Scientist: The site holds a single tryptophan, on a helix near several strands of a VgrG/Pvc8 family contractile injection system protein from Burkholderia ubonensis.

The target sequence is: MSSESLIGQEVSVTIEFDGRGTFMPGMPGDSGLGNVGAGQRTITGLVTAVTCTGEDDRRVFCRFTVRPWLWLATRNRDSRIFQDMSVVDITDAVLKDRRYGGFPFELRLAAAGLNGRYPARDYVRQMWESDYAFLTRLWREWGLTFFMDGHTLVIADSPGAH

The starting minibinder, 74 residues long, is: QRPFRWGPDDELTLELSARNGTRDEALSAFQVAAANGLRLKVGHPPLDELDAVARVSFTHDGKTFEFSARHRRR

Predicted structure:
């Protein structure tokens, strides 16, 4: 088996807290991290590197680097024009591109977000920047935050953002 | 502003080792384990990153593999 065949494979890691330790008291906006009582957290990512070393005494060691799928958005550069589109429309269009292969994302916007809170802009340009750089500066402009919830990218209008 | 961060600046390093194993056996074991999901236990909950080595053993095709994980932010 070639180590290259594992590049791009999804890996889910569930981290369990055994309940003997001290848990962080209530964290605002924490999307199910289990910071109250015993709990667990699941992280999902993609294998981006594989290195196998060491066969001393017939032992083998392999190291796997795992990153969130959003990391893929840092690996490109693009120049695009978006006309008559809101930040919501642009986000949807960029993230549904074939280069992201249907990786999950979710827009958690307040009910008023679709009725003028995020108006269409006549002209928005991505200017030889990564999709990650483009989207994050655009989200910041519109008071949107983002985080990974397991394998799902969440884009949200938090109460503290405006 | 989130207590736990899992973004493009983060990486999780997973190490797998086996005694009397080959490279191909280790890669195959990882492929199966990754597809099924990996479970790690830690003594204390992480604050905003897992900065500890967690270890677990599992058996694949009659061989025992040791697995460790470390999360870090660049």
């Amino acid at each position: 088996m070639s180590s290259e065949s594992l590049i791009g494979q999804e890996v889910s890691v569930t981290i369990e807290f055994d309940g003997r330790g001290t848990f962080m008291p209530g964290m605002p906006g924490d999307s199910g991290l289990g910071n109250v009582g015993a709990g667990q957290r699941t992280i999902t990512g993609l294998v981006t590197a594989v290195t196998c070393t060491g066969e001393d005494d017939r032992r083998v060691f392999c190291r796997f680097t795992v990153r969130p799928w959003l990391w893929l958005a840092t690996r490109n550069r693009d120049s695009r024009i978006f006309q008559d589109m809101s930040v919501v429309d642009i986000t949807d269009a960029v993230l549904k591109d074939r280069r992201y292969g249907g990786f999950p994302f979710e827009l958690r916007l307040a009910a008023a977000g679709l009725n003028g809170r995020y108006p269409a802009r006549d002209y928005v340009r991505q200017m030889w920047e990564s999709d990650y750089a483009f989207l994050t500066r655009l989200w910041r402009e519109w008071g949107l935050t983002f985080f990974m919830d397991g394998h799902t990218l969440v884009i949200a209008d938090s109460p503290g953002a405006h | 502003q989130r207590p736990f961060r899992w973004g493009p600046d983060d990486e999780l390093t997973l190490e797998l080792s086996a005694r009397n194993g080959t490279r191909d056996e280790a890669l195959s074991a990882f492929q199966v384990a990754a597809a099924n999901g990996l479970r790690l236990k830690v003594g204390h909950p992480p604050l905003d990153e897992l900065d500890a080595v967690a270890r677990v053993s599992f058996t694949h095709d009659g061989k025992t593999f040791e697995f460790s994980a470390r999360h870090r932010r660049r």

How do they meet?

Colleague: Two binder strands pair with target strands through backbone hydrogen bonds, while a helix and the N-terminal loop cover hydrophobic side chains. All structures and binding effects here are model predictions, not laboratory measurements.

Scientist: What about changing the binder's glutamate 11 to tryptophan and alanine 18 to valine?

Colleague: Glu11 touches target Thr65 and forms a salt bridge with Arg67; Ala18 pairs with target Val60. Computed binding holds steady, so the starting design remains the current lead. Trp11 keeps both neighbours without the salt bridge, and Val18 keeps the pairing, suggesting that charge at 11 is dispensable.

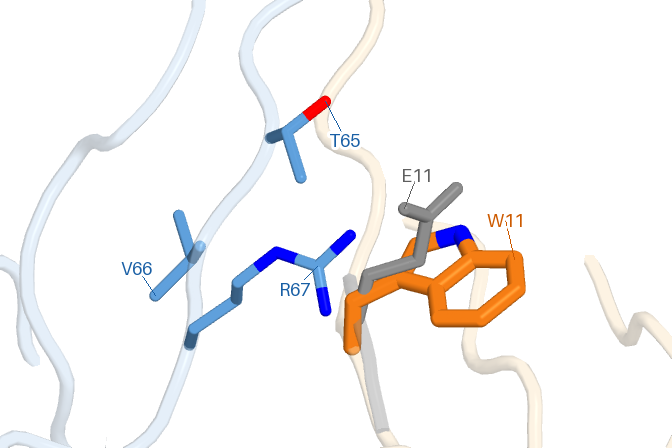
Glutamate 11 to tryptophan beside target Thr65 and Arg67, with the old side chain gray, the new one orange and target residues blue. The close-ups each come from a single predicted structure, whose polar contacts are dashed; the description keeps to bonds found in a majority of the models.

Scientist: And alanine 18 to proline, with leucine 40 to tyrosine?

Colleague: Besides Ala18's pairing, this involves Leu40, which rests on target Val13 and pairs with Thr14 and Glu16. The variant is predicted to bind worse. Tyr40 adds target Ile15, but Pro18 loses its backbone bond, as does nearby binder Asn20. Proline lacks an amide hydrogen, so it may fray the strand.

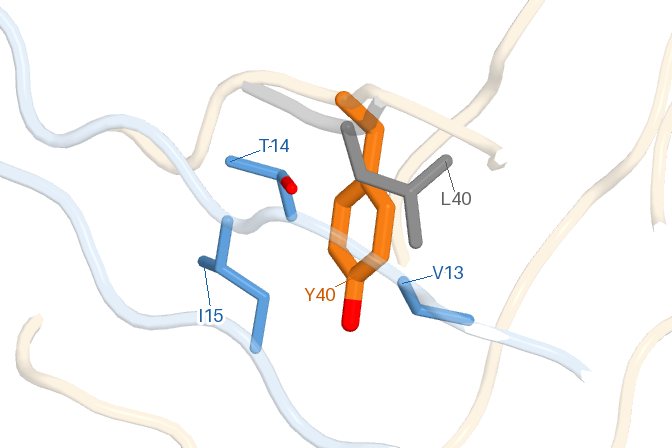
Leucine 40 to tyrosine, with target Val13, Thr14 and Ile15.

Scientist: What happens with tryptophan 6 to phenylalanine and alanine 26 to valine?

Colleague: Loop residue Trp6 lies against target Ile43, Val66, Arg67, Pro68 and Met148 and hydrogen-bonds to Thr44's backbone. Helix residue Ala26 touches target Val60. Predicted affinity increases, making this the current lead. Phe6 gives up Met148 and the hydrogen bond, while Val26 also reaches target Cys62. Fuller packing under the helix may contribute, though neither change is isolated.

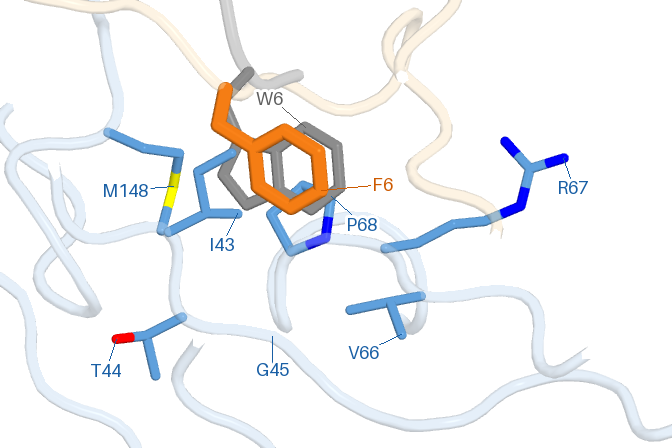
Tryptophan 6 to phenylalanine among target Ile43, Thr44, Val66, Arg67, Pro68 and Met148.

Scientist: Take proline 8 to alanine, valine 26 to proline, alanine 34 to arginine and glycine 43 to arginine.

Colleague: Pro8 contacts target Leu70 and Tyr132, Val26 covers Val60 and Cys62, Ala34 touches Val11, and Gly43 skims the loop around Asp18. Computed binding goes down sharply. The binder shifts, Ala8 keeps its partners, and neither arginine finds a stable one. Pro26 leaves its patch for target Ser2, plausibly because proline distorts the helix.

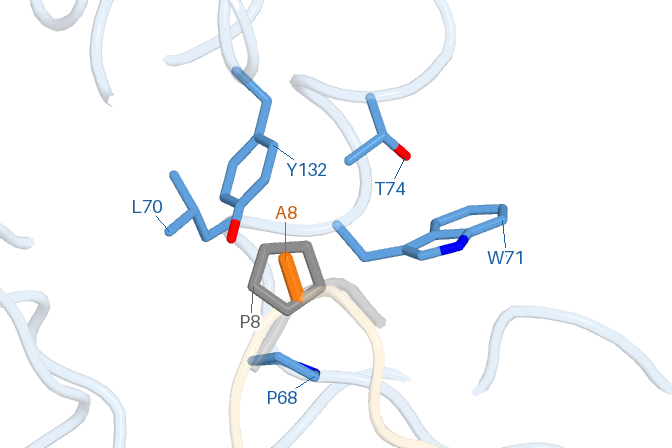
Proline 8 to alanine near target Leu70, Trp71 and Tyr132.

Scientist: How about alanine 18 to glutamine, leucine 40 to lysine, lysine 41 to arginine and glutamate 66 to aspartate?

Colleague: Ala18 and Leu40 pair with target strands, Lys41 lies on target Glu16, and Glu66 forms a salt bridge with target Arg59. This set underperforms in silico. Gln18 stays paired, but Arg41 and Asp66 disengage, and Lys40 loses target Val13 and the Glu16 pairing. A charge probably suits that hydrophobic spot poorly.

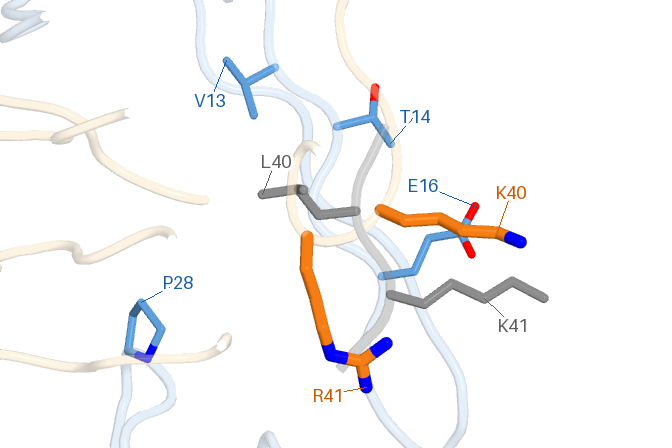
Leucine 40 to lysine and lysine 41 to arginine, with target Val13, Thr14 and Glu16.

Scientist: Suppose lysine 41 to arginine comes with glutamine 1 to leucine and leucine 38 to isoleucine.

Colleague: Lys41 touches target Glu16, Gln1 has no lasting partner, and Leu38 rests on target Val13 while pairing with Ser12 and Thr14. Predicted affinity is essentially unchanged, and the current lead stands. Ile38 preserves those contacts, Leu1 reaches target Phe17, and Arg41 makes a salt bridge with Glu16. These additions may be too exposed to matter.

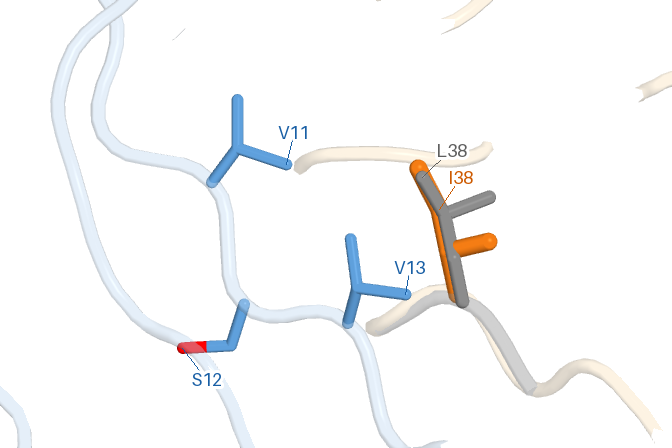
Leucine 38 to isoleucine beside target Val11, Ser12 and Val13.

Scientist: What of phenylalanine 6 to valine and arginine 23 to lysine?

Colleague: Phe6 spans target Ile43, Val66, Arg67 and Pro68; Arg23, in the helix, touches target Cys52 and hydrogen-bonds to Ser3. The pair is expected to hurt badly. Lys23 keeps only Cys52. Val6 gains a backbone bond with target Met148 but retains just Ile43 of its old partners, so it probably underfills the space.

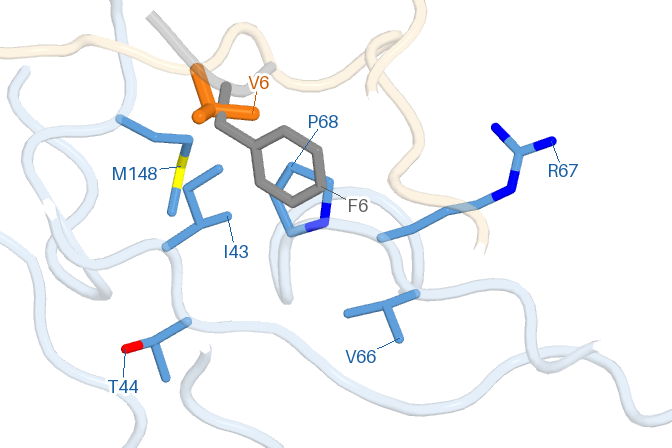
Phenylalanine 6 to valine, with target Ile43, Val66, Arg67, Pro68 and Met148.

Scientist: And leucine 12 to glutamine, arginine 39 to histidine and lysine 41 to histidine?

Colleague: Leu12 nestles among target Val13, Ile43 and Val66. Arg39 touches target Thr14 and forms a salt bridge with Glu16, which Lys41 also contacts. Predicted affinity decreases greatly. The histidines hydrogen-bond to target Glu16 and Asp18, but the salt bridge goes. Gln12 stays paired yet packs only against Ile43, and a polar amide likely fits that greasy cluster poorly.

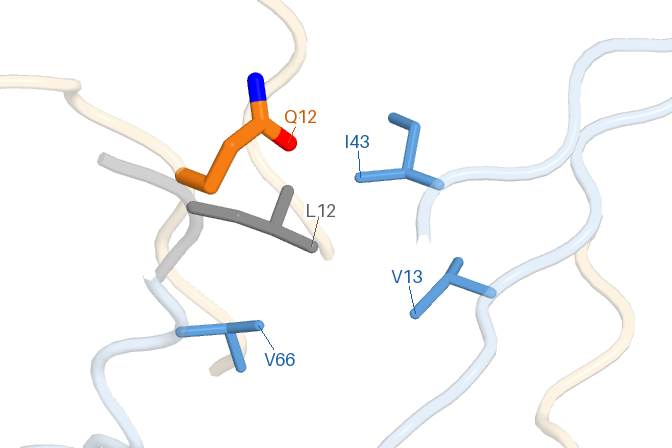
Leucine 12 to glutamine among target Val13, Ile43 and Val66.

Scientist: Consider proline 8 to valine, arginine 23 to valine, alanine 34 to arginine and leucine 38 to isoleucine.

Colleague: Their target partners are Leu70 and Tyr132 for Pro8, Ser3 and Cys52 for Arg23, Val11 for Ala34, and Ser12 through Thr14 for Leu38. The variant outperforms in silico and becomes the current lead. Val8 adds Thr74 and the site's tryptophan, Trp71. Val23 keeps Cys52, Ile38 loses the Ser12 pairing, and Arg34 hydrogen-bonds to Gln9 and Glu10's backbone. Broader packing and new hydrogen bonds may both contribute, though Arg34 finds no partner in the earlier, shifted variant.

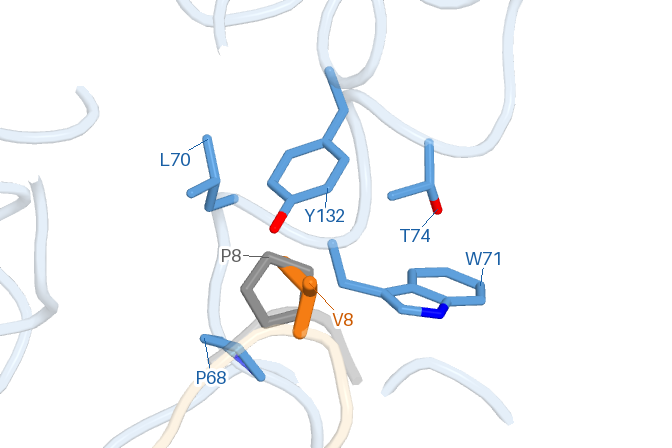
Proline 8 to valine beside target Leu70, Trp71, Thr74 and Tyr132.

Scientist: What about arginine 19 to tryptophan, phenylalanine 30 to valine, leucine 40 to tyrosine and glutamate 66 to tyrosine?

Colleague: Arg19 sits near the like-charged target Arg59, Glu66's salt-bridge partner. Phe30 extends from the helix to target Leu6, Val47 and Phe64, and Leu40 covers Val13. This combination is predicted to bind far worse. Trp19 lies against target Arg58 and Arg59, and Tyr40 keeps leucine's contacts, but Val30 loses Val47 and Tyr66 disengages. Those losses may outweigh the relieved repulsion.

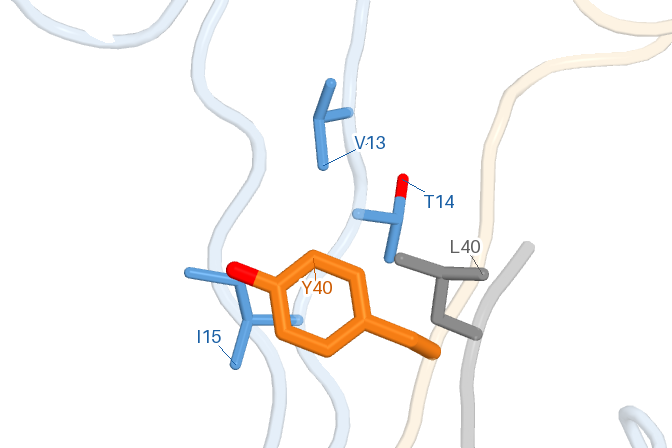
Leucine 40 to tyrosine next to target Val13, Thr14 and Ile15.

Scientist: How do glutamate 15 to lysine, arginine 39 to lysine and glutamate 49 to arginine fare?

Colleague: Glu15 and Arg39 form salt bridges with target Arg63 and Glu16, respectively; Glu49 has no regular partner. Computed binding hardly moves, leaving the current lead in place. Both bridges vanish, although Lys15 still lies on target Phe61 and Arg63. Lys39 only brushes the target and Arg49 stays free. Water may compete with such surface bridges, limiting their value.

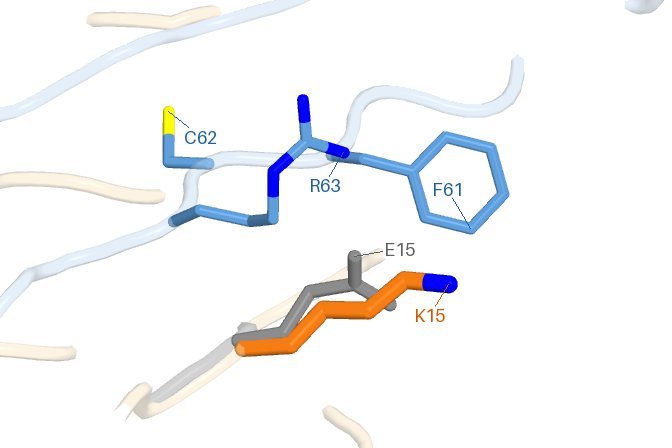
Glutamate 15 to lysine, with target Phe61, Cys62 and Arg63.

Scientist: And glutamine 1 to leucine with leucine 16 to alanine?

Colleague: Gln1 is unengaged, and Leu16 pairs with target Cys62. Computed binding goes down. Leu1 stays free and Ala16 still pairs, so the contacts offer no explanation. Perhaps leucine's bulk at 16 supports the binder's own fold.

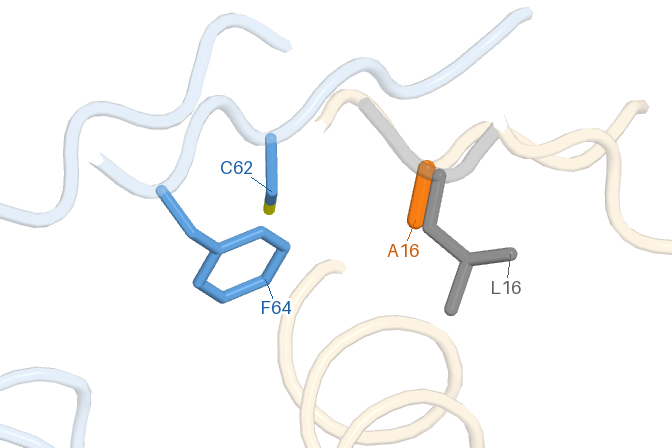
Leucine 16 to alanine near target Cys62 and Phe64.

Scientist: What if glutamine 1 to leucine accompanies valine 42 to threonine and valine 56 to glycine?

Colleague: Of these, only Val42 holds the target, touching Ile15 and pairing with Glu16. The variant is predicted to bind better and takes over as the current lead. Thr42 adds a backbone bond to target Asp18 and packs against Phe17, while binder Leu40 and Ala54 cover Ile15. Leu1 grazes target Arg41, and Gly56 stays clear. Longer strand pairing is one plausible reason.

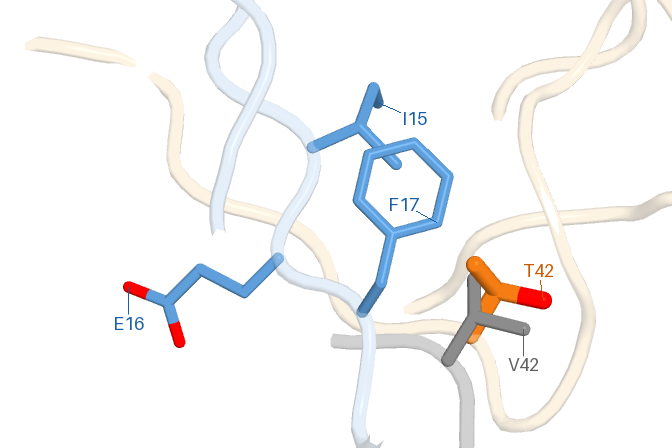
Valine 42 to threonine along target Ile15, Glu16 and Phe17.

Scientist: Take leucine 12 to isoleucine, serine 28 to tryptophan and glutamate 66 to valine.

Colleague: Leu12 packs against target Ile43 and Val66, Ser28 grazes target Met1, and Glu66 bridges to target Arg59. Predicted affinity stays level, so nothing is carried forward. Ile12 remains paired but packs only on Ile43, Trp28 settles on Met1, and Val66 loses the bridge. Since Gln12 has the same contacts as Ile12, hydrophobic character may be what matters there.

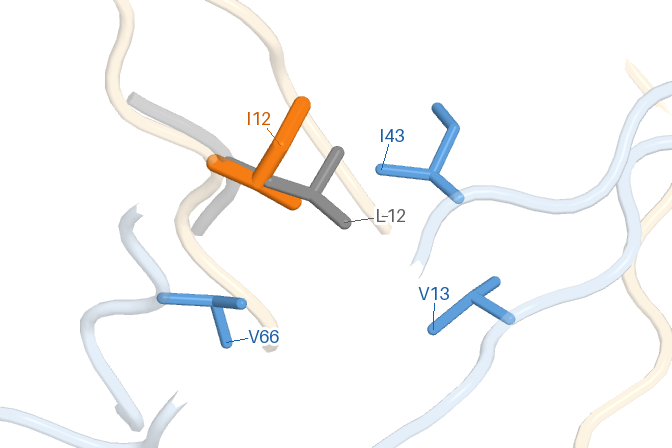
Leucine 12 to isoleucine, with target Val13, Ile43 and Val66.

Scientist: What about lysine 41 to arginine with proline 46 to aspartate?

Colleague: Lys41 lies on target Glu16, and loop residue Pro46 on target Phe17 and Arg41. The variant ties in silico, and the current lead stays. Binder Arg41 again bridges to Glu16, while Asp46 nearly leaves the target. The effects may be small or may cancel.

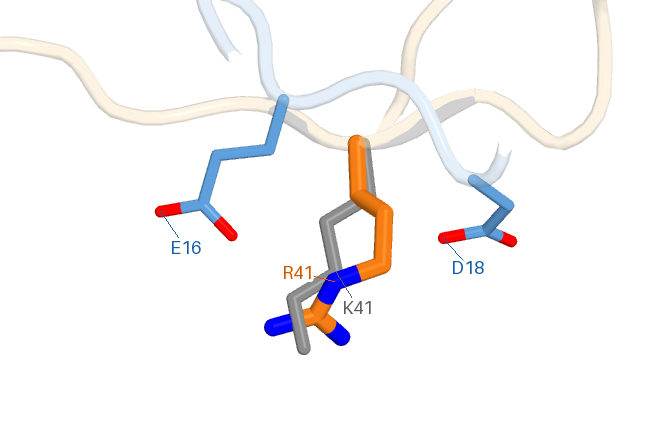
Lysine 41 to arginine beside target Glu16 and Asp18.

Scientist: And phenylalanine 4 to tyrosine, glutamate 11 to asparagine, leucine 16 to valine and glutamine 31 to serine?

Colleague: Phe4 touches target Arg41 and Ile43, Glu11 bridges to Arg67, and Leu16 pairs with Cys62. Gln31, in the helix, contacts target Met1 and Leu6 and hydrogen-bonds to Gln9. Together the changes are expected to hurt. Tyr4 keeps its partners, Asn11 loses the bridge, Val16 adds target Phe64, and Ser31 detaches. Because that bridge seems dispensable, shortening 31 or 16 is the likelier cause.

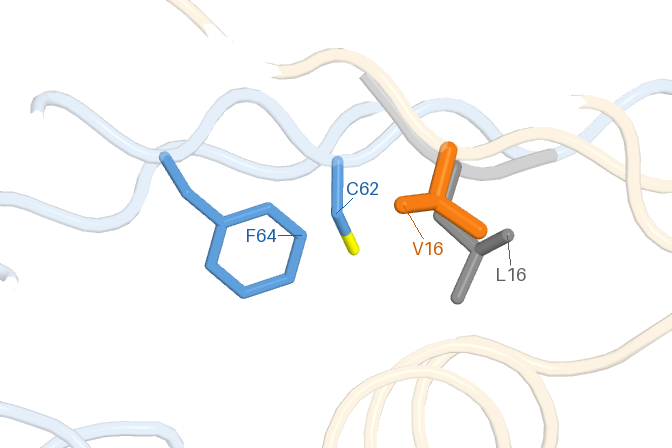
Leucine 16 to valine, with target Cys62 and Phe64.

Scientist: How about phenylalanine 30 to valine and glutamine 31 to asparagine?

Colleague: Phe30 covers target Leu6, Val47 and Phe64, while Gln31 reaches Met1, Leu6 and Gln9. Predicted affinity decreases. Val30 retains only Phe64, and Asn31 loses the Gln9 hydrogen bond. Both may be too short to reach across from the helix.

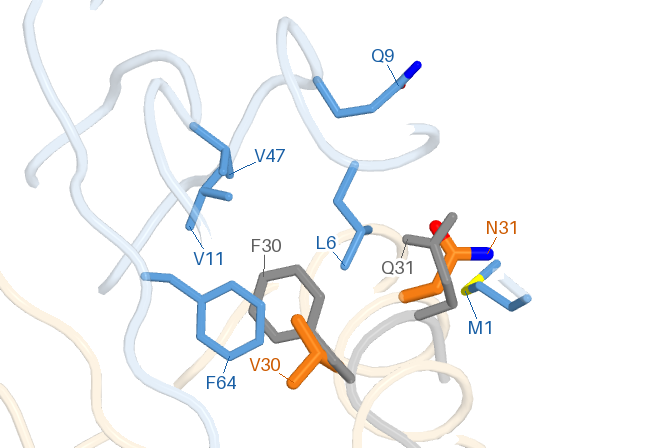
Phenylalanine 30 to valine and glutamine 31 to asparagine, facing target Met1, Leu6, Gln9, Val47 and Phe64.

Scientist: And phenylalanine 30 to valine with leucine 1 to glutamate?

Colleague: Phe30 fills that same patch, and Leu1 just brushes target Arg41. This variant underperforms in silico. Glu1 is unengaged, binder Arg2 loses its bond to target Arg41, and Val30 again misses Val47. Computed binding goes down in every variant with Val30, which implicates the missing ring, although that change never comes alone.

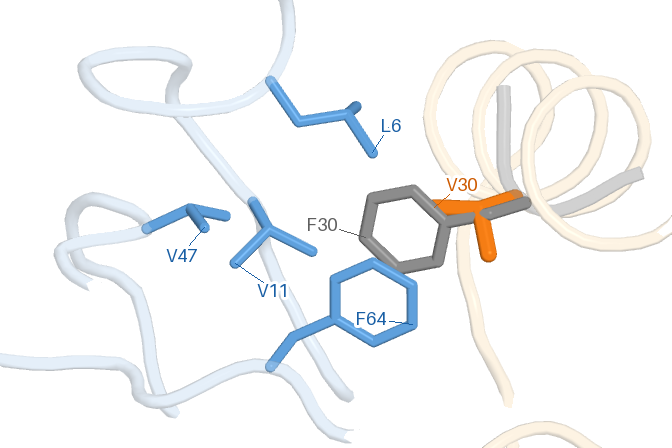
Phenylalanine 30 to valine near target Leu6, Val47 and Phe64.

Scientist: Which design comes out best overall?

Colleague: The current lead, carrying Leu1, Phe6, Val8, Val23, Val26, Arg34, Ile38, Thr42 and Gly56. It is predicted to bind far better than the start, with a confidently modelled interface.

Its sequence is: LRPFRFGVDDELTLELSARNGTVDEVLSAFQVARANGIRLKTGHPPLDELDAVARGSFTHDGKTFEFSARHRRR

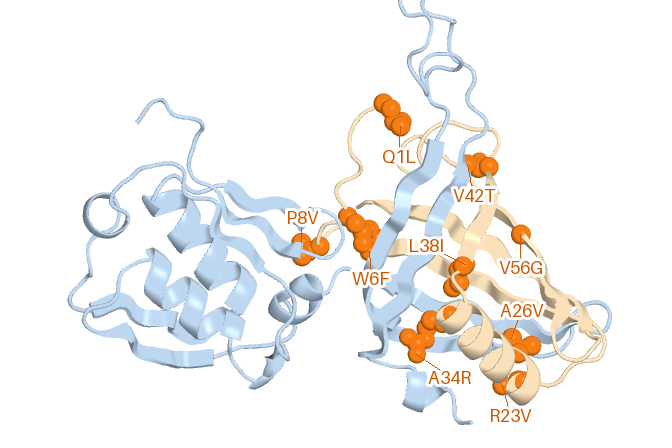
The final complex, target pale blue and binder pale orange, with side chains that differ from the start as orange spheres.

Scientist: So what does this target want from a binder?

Colleague: The predictions favor continuous backbone pairing along target Arg58 to Val66 and Thr14 to Asp18, backed by hydrophobic packing. On the binder, that means an aromatic ring at 6 by target Pro68, another at 30 over target Val47 and Phe64, aliphatic side chains at 12, 38 and 40, and leucine at 16. Valines at 8, 23 and 26, Gln31, Arg34 and Thr42 also suit the site, though grouped changes leave individual credit uncertain. Surface salt bridges appear optional. The predictions argue against proline within the paired strand or helix, polar residues at 12 or 40, tyrosine at 40, and markedly smaller side chains at 6, 16, 30 or 31.